Interviewer: The target is the THUMP domain of a probable tRNA sulfurtransferase from Halobacterium salinarum.

Target sequence: GRAADAAADTFGVVSASPAVSVAPDLDAISDALAAAARAHYDGGAFAVDARRAGTHDFDSHDVNRVGGDAVWAAVEDDFQPVVDLDDPDITFFVEVRDAEAFVFLTH

Starting minibinder: SPNYLYVQVYVRVRDPGGELRDYVFRFIYKLAPGVTEDEIRALIEEARREGIAEARRRAAEASQ

Designer: Every structure and binding outcome here is a computer prediction, not a measurement.

Interviewer: Suppose the binder takes Tyr10Phe + Pro16Ser. Tyr10 pairs backbones with target Val13, while loop residue Pro16 has no lasting contact. Is that an upgrade?

Designer: No, more of a predicted wash, so the starting design stays. Phe10 keeps the backbone hydrogen bond, suggesting the hydroxyl is dispensable.

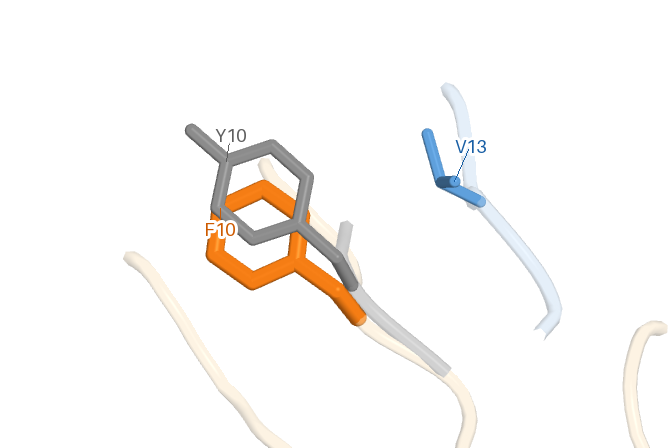
Tyr10Phe beside target Val13, with the old side chain gray, the new one orange and the target blue. Each close-up shows one of several predicted models, with close polar atoms joined by dashes; the description keeps to bonds found in a majority of the models.

Interviewer: Tyr4, on the binder's first strand, bonds to target Ala19's backbone and rests against Ala19, Ser21 and Phe102. Binder Val11 grazes target Thr10 through Gly12. Would Tyr4Lys + Val11Lys outcompete the running best?

Designer: Plausibly not; they look evenly matched in the model, and neither edit stays. The candidate's placement is too uncertain to interpret.

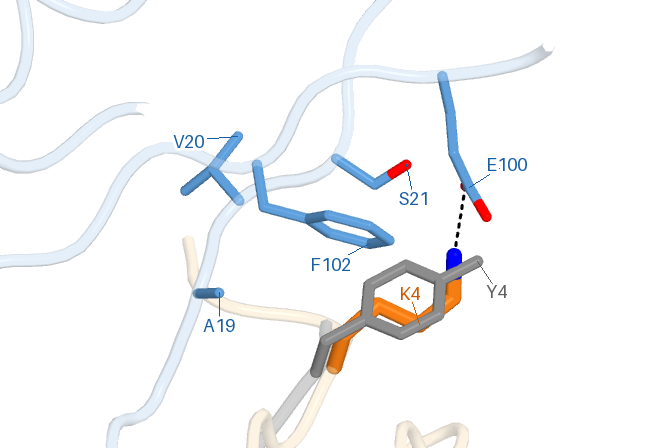
Tyr4Lys near target Ala19, Ser21 and Phe102.

Interviewer: Is Tyr4Ile + Arg12Tyr a gain or a loss? It replaces that same tyrosine along with Arg12, which touches target Phe11 and bonds to its backbone.

Designer: Seemingly a loss, as computed. With no reliable pose and two edits, the cause stays open.

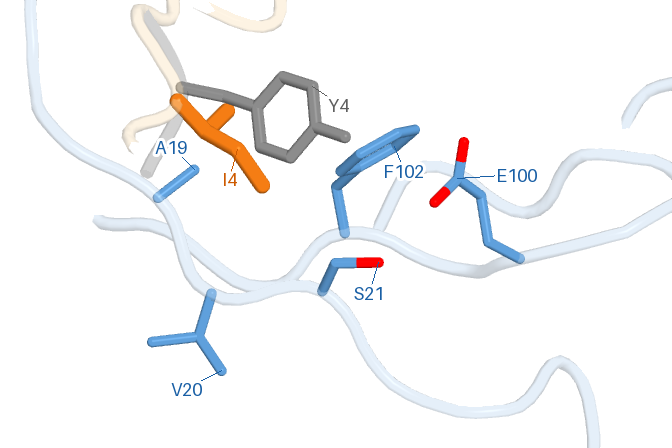
Tyr4Ile near target Ala19, Ser21 and Phe102.

Interviewer: Briefly: Tyr4Leu alone, removing the ring beside target Phe102, and binding?

Designer: No predicted effect, so Tyr4 stays. As with the other replacements here, the pose is uncertain.

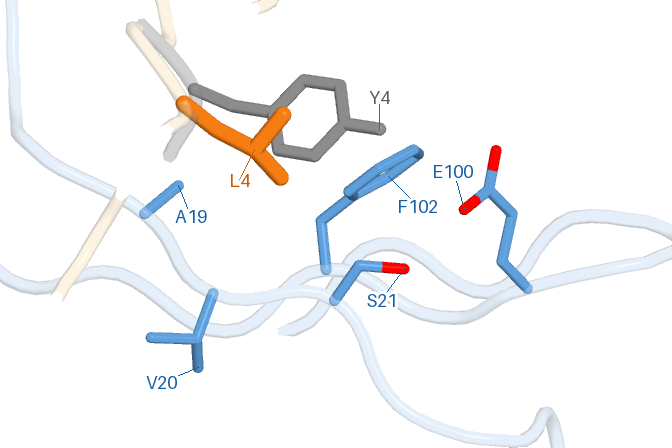
Tyr4Leu near target Ala19, Ser21 and Phe102.

Interviewer: Does Asn3Met + Tyr10Phe + Pro16Ser + Arg56Glu improve on the running best? Beyond the earlier pair, it changes loop residue Asn3, backbone-bonded to target Ala19, and helix residue Arg56, salt-bridged to target Asp9.

Designer: Yes, predicted binding improves slightly, and all four carry forward. Met3 only brushes target Ala19, Phe10 keeps its bond, Ser16 stays clear, and Glu56 touches and hydrogen-bonds to target Thr10. No single edit can take the credit.

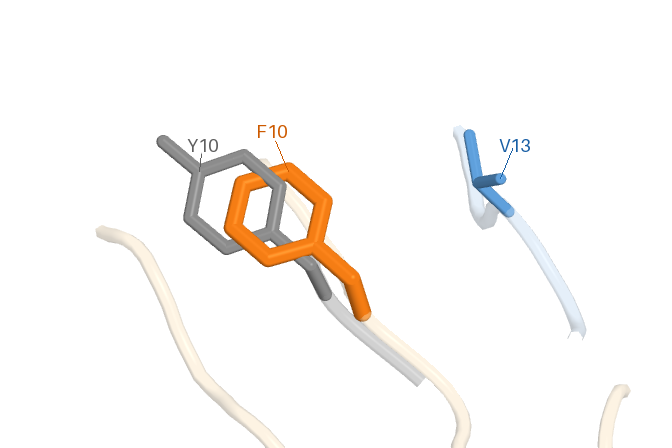
Tyr10Phe beside target Val13.

Interviewer: Binder Tyr6 pairs backbones with target Ser17 and leans on Phe104, while Arg48, on the binder's helix, meets target Val14. Could Tyr6Val + Arg48Thr cost some grip?

Designer: No, the modelled grip tightens greatly, making this the running best. Both new residues keep those contacts, and binder Arg26 now reaches target Phe104 and forms a salt bridge with Glu95. Perhaps removing the bulky ring makes room for it.

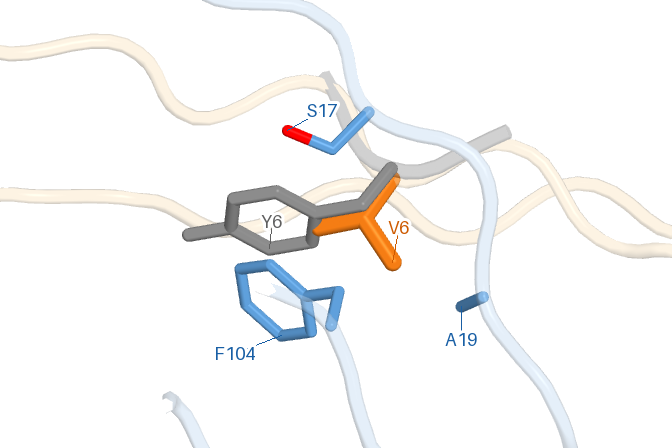
Tyr6Val near target Ser17, Ala19 and Phe104.

Interviewer: Suppose someone swaps in Phe10Leu + Arg26Trp. Phe10 bonds to target Val13, and Arg26, on the second strand, has those new contacts but also lies against the like-charged target Arg51. An upgrade?

Designer: No, a large predicted downgrade. Trp26 lies against target Arg51, Phe93, Glu95 and Phe104, the pose shifts, and Leu10 pairs with target Gly12. Losing the salt bridge may hurt, though neither edit is isolated.

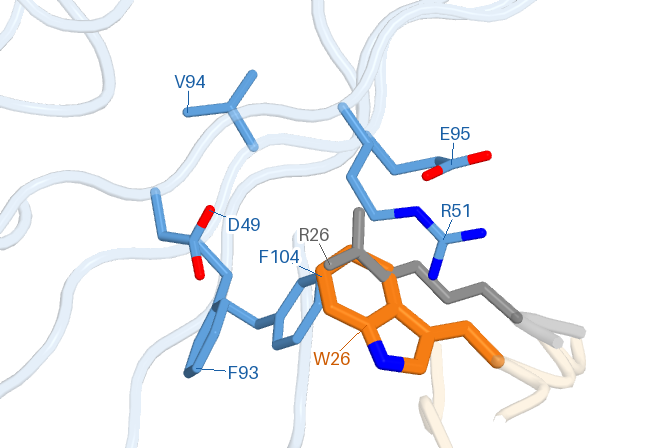
Arg26Trp among target Arg51, Phe93, Glu95 and Phe104.

Interviewer: Would Val6Tyr + Phe10Tyr + Ala53Glu + Glu56Arg outcompete the running best? Val6 meets target Ser17 and Phe104, Phe10 and Glu56 bond to target Val13 and Thr10 respectively, and Ala53 has no regular partner.

Designer: No, it is expected to lose heavily. Tyr10 and Arg56 keep those bonds, and Glu53 stays clear. Tyr6 adds a hydrogen bond to target Glu95, but binder Arg26 leaves target Phe104, again suggesting crowding.

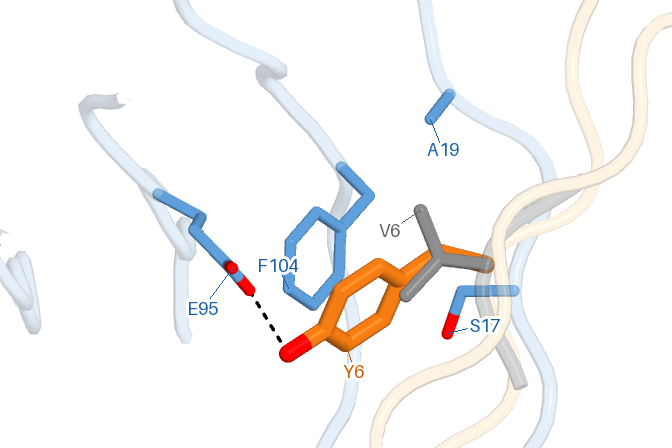
Val6Tyr near target Ser17, Glu95 and Phe104.

Interviewer: Thr48Arg restores arginine where threonine touches target Val14. Gain or loss?

Designer: Seemingly a gain in the model, and it is kept. Arg48 reaches target Phe11 and Val13, probably thanks to its length. The strand pairing also changes: binder Gln8 gains bonds to target Val14 and Ser15, and binder Phe10 switches to target Gly12. This suggests Tyr6Val drove the earlier jump.

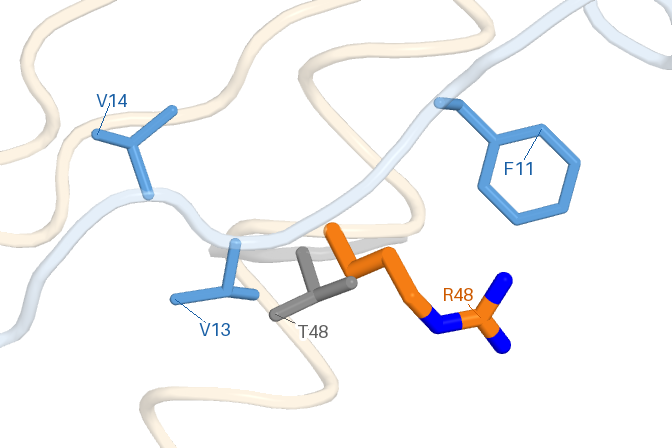
Thr48Arg near target Phe11, Val13 and Val14.

Interviewer: Briefly: Val6Ala + Lys30Glu and binding? Val6 still meets target Ser17 and Phe104, while Lys30, on the second strand, makes no consistent contact.

Designer: A slight predicted improvement, and both are kept. Ala6 retains valine's contacts, and Glu30 stays off the interface. Binder Gln8 gains target Phe93, while binder Arg26 trades target Phe104 for a salt bridge and hydrogen bond with Asp49. The smaller residue may let its neighbours settle, though the charge change could contribute.

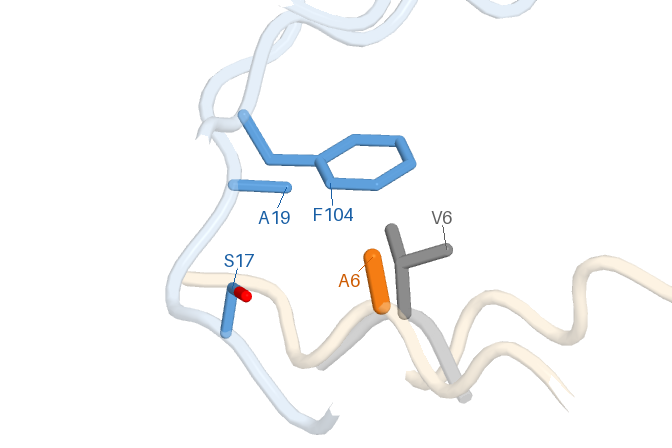
Val6Ala near target Ser17, Ala19 and Phe104.

Interviewer: Could Arg48Trp, where arginine lies across target Phe11 and Val13, cost some grip?

Designer: Yes, the computed grip loosens. Trp48 touches the same residues, so those contacts don't explain it, although binder Arg26 loses its bond to target Asp49's backbone.

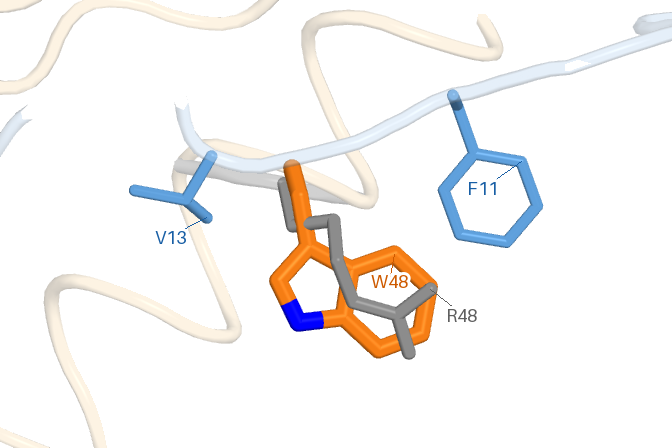
Arg48Trp against target Phe11 and Val13.

Interviewer: Suppose Phe25Asp goes in, where the second strand's phenylalanine just skims target Arg51. Is that an upgrade?

Designer: No, a predicted wash, and it is dropped. Despite its opposite charge, Asp25 hardly engages that arginine either.

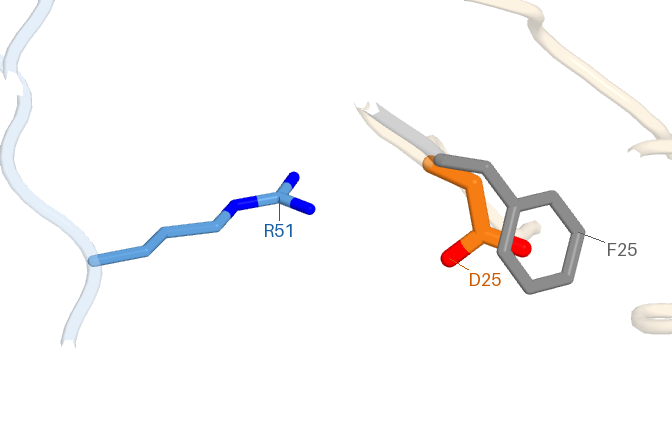
Phe25Asp near target Arg51.

Interviewer: Would Ala6Tyr alone, replacing the alanine against target Ser17 and Phe104, outcompete the running best?

Designer: No, it is predicted to lose by a wide margin. Tyr6 keeps those contacts and hydrogen-bonds to target Glu95, but the binder shifts to its earlier strand pairing, and Gln8 loses its added bonds to target Val14 and Ser15. Bulk here apparently costs more than the new bond repays.

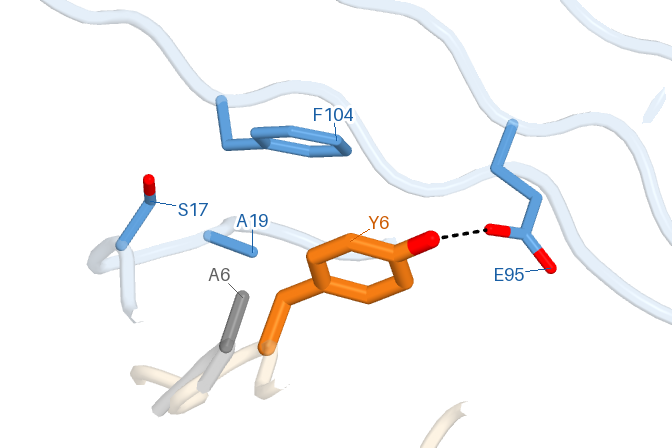
Ala6Tyr near target Ser17, Glu95 and Phe104.

Interviewer: Is Ala6Asn + Gln8Ser a gain or a loss? Besides that alanine, it replaces Gln8, which bonds to target Val14 and Ser15 and lies against Phe93 and Phe104.

Designer: Seemingly a loss, by prediction. Asn6 keeps alanine's contacts and Ser8 keeps the backbone bonds, but serine misses both target rings and the extra bond to Ser15. It is probably too short, though Asn6 may share the blame.

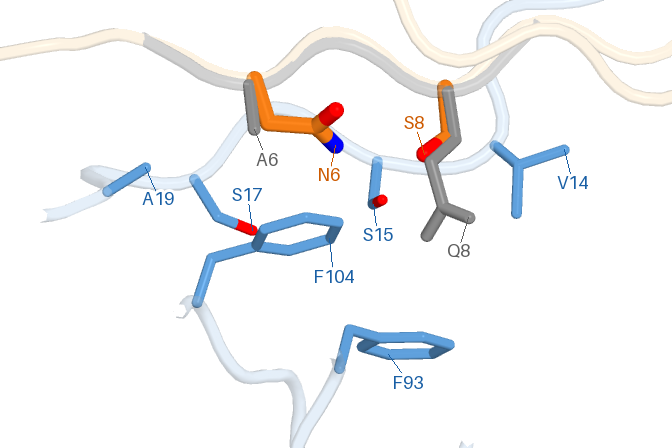
Ala6Asn + Gln8Ser near target Ser15, Ser17, Phe93 and Phe104.

Interviewer: Briefly: Phe10Asn + Phe25Tyr and binding? Phe10 pairs with target Gly12, and Phe25 grazes target Arg51.

Designer: That impairs it in the model. Tyr25 remains peripheral, while Asn10 pairs with target Val13 and binder Gln8 loses its added bonds. The return to the earlier pairing may be responsible.

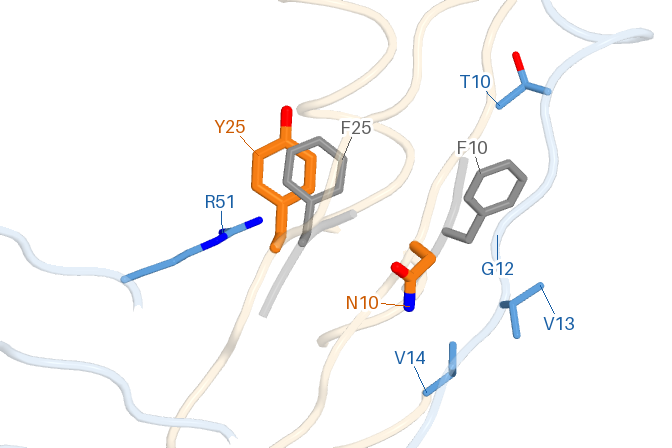
Phe10Asn + Phe25Tyr near target Gly12, Val13 and Arg51.

Interviewer: Compared with the running best, does Phe10His, at that same spot opposite target Gly12, improve binding?

Designer: No, predicted binding is on a par, so Phe10 stays. His10 preserves the bond to target Gly12, suggesting a more polar ring can serve.

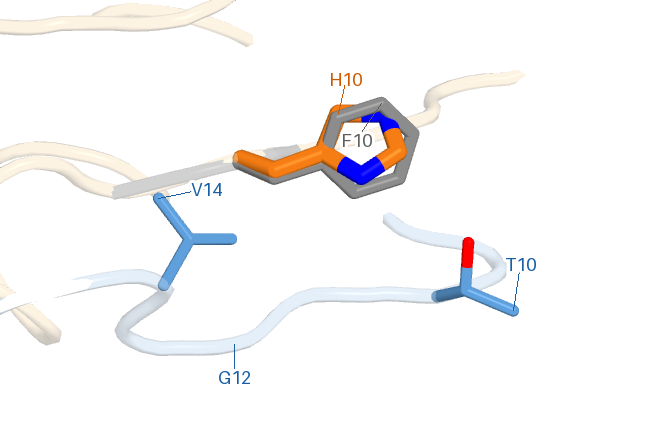
Phe10His near target Thr10, Gly12 and Val14.

Interviewer: Could Phe10Asn by itself, removing the ring opposite target Gly12, cost some grip?

Designer: Yes, the modelled grip loosens. Asn10 again pairs with target Val13, and binder Gln8 loses the same bonds. A ring may help hold the newer alignment.

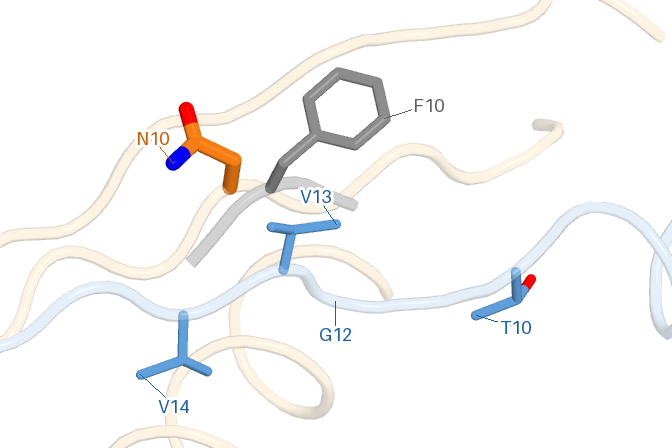
Phe10Asn near target Gly12, Val13 and Val14.

Interviewer: Suppose someone swaps in Gln8Thr + Phe10Ser + Arg12Glu + Glu56Trp. Gln8 reaches target Phe93 and Phe104, Phe10 pairs with target Gly12, Arg12 with target Asp9 and Thr10, and Glu56 meets target Ala7 and Ala8. An upgrade?

Designer: No, a predicted downgrade. Thr8, Ser10 and Glu12 pair with target Ser15, Val13 and Phe11, the earlier alignment, and Thr8 misses the rings. Trp56 spreads over target Ala3, Ala6 and Ala7, apparently without compensating.

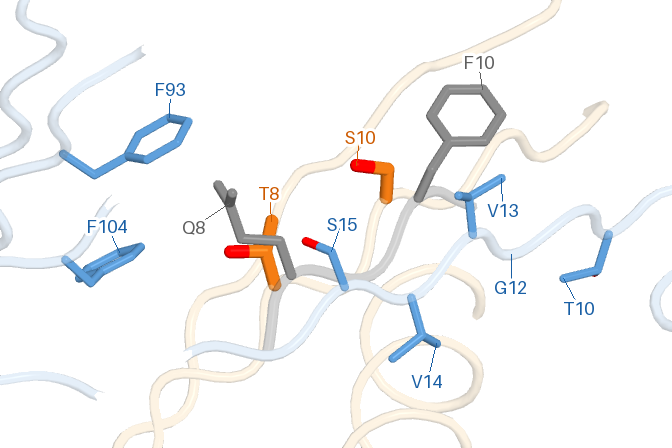
Gln8Thr + Phe10Ser near target Val13, Ser15, Phe93 and Phe104.

Interviewer: Would Ile28Tyr + Glu56Arg outcompete the running best? Ile28, on the second strand, touches target Phe102, and Glu56 touches target Ala7 and bonds to Ala8's backbone.

Designer: Plausibly not; the predictions are evenly matched, and neither edit stays. Tyr28 adds target Glu95, Arg97 and Phe104, while Arg56 scarcely reaches the target. The effects may cancel, or both may be small.

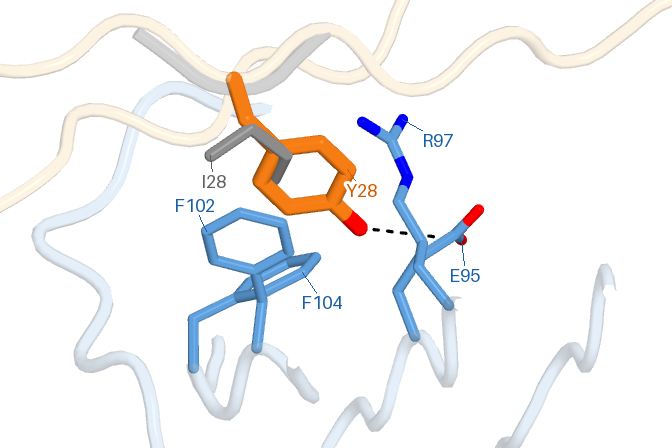
Ile28Tyr among target Glu95, Arg97, Phe102 and Phe104.

Interviewer: Which design comes out best overall?

Designer: The one carrying Asn3Met + Tyr6Ala + Tyr10Phe + Pro16Ser + Lys30Glu + Arg56Glu. It is predicted to bind far better than the start, with a confidently modelled interface.

Its sequence: SPMYLAVQVFVRVRDSGGELRDYVFRFIYELAPGVTEDEIRALIEEARREGIAEAERRAAEASQ

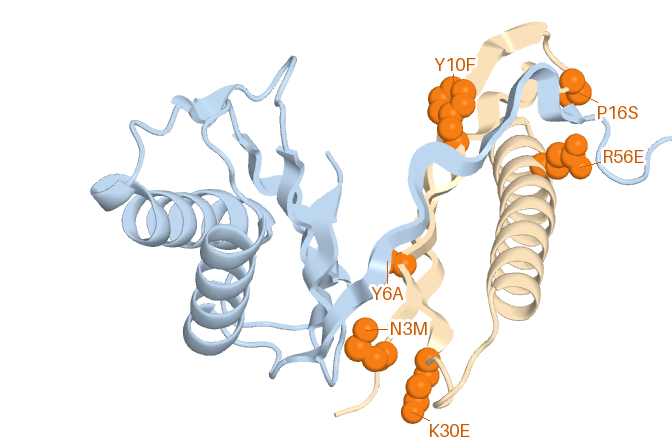
The final complex, with the target pale blue, the binder pale orange and side chains that differ from the start as orange spheres.

Interviewer: So what does this target want from a binder?

Designer: The predictions favor a first strand that pairs backbones with the target from Ala7 to Ala19. Along it, they favor a small residue at position 6 against target Phe104, a long polar Gln8 reaching target Ser15, Phe93 and Phe104, and a ring at position 10. Tyr4 lies against target Phe102, and every candidate replacing it has an uncertain pose.

Beyond that strand, they favor Arg26 bridging target Asp49 and Glu95, and a long, flexible Arg48 across target Phe11 and Val13.

Above all, they argue against tyrosine at binder position 6, and also against asparagine at 10 and threonine or tryptophan at 48. Shortening Gln8 or putting tryptophan at 26 looks unfavorable too, though that evidence comes only from combined edits.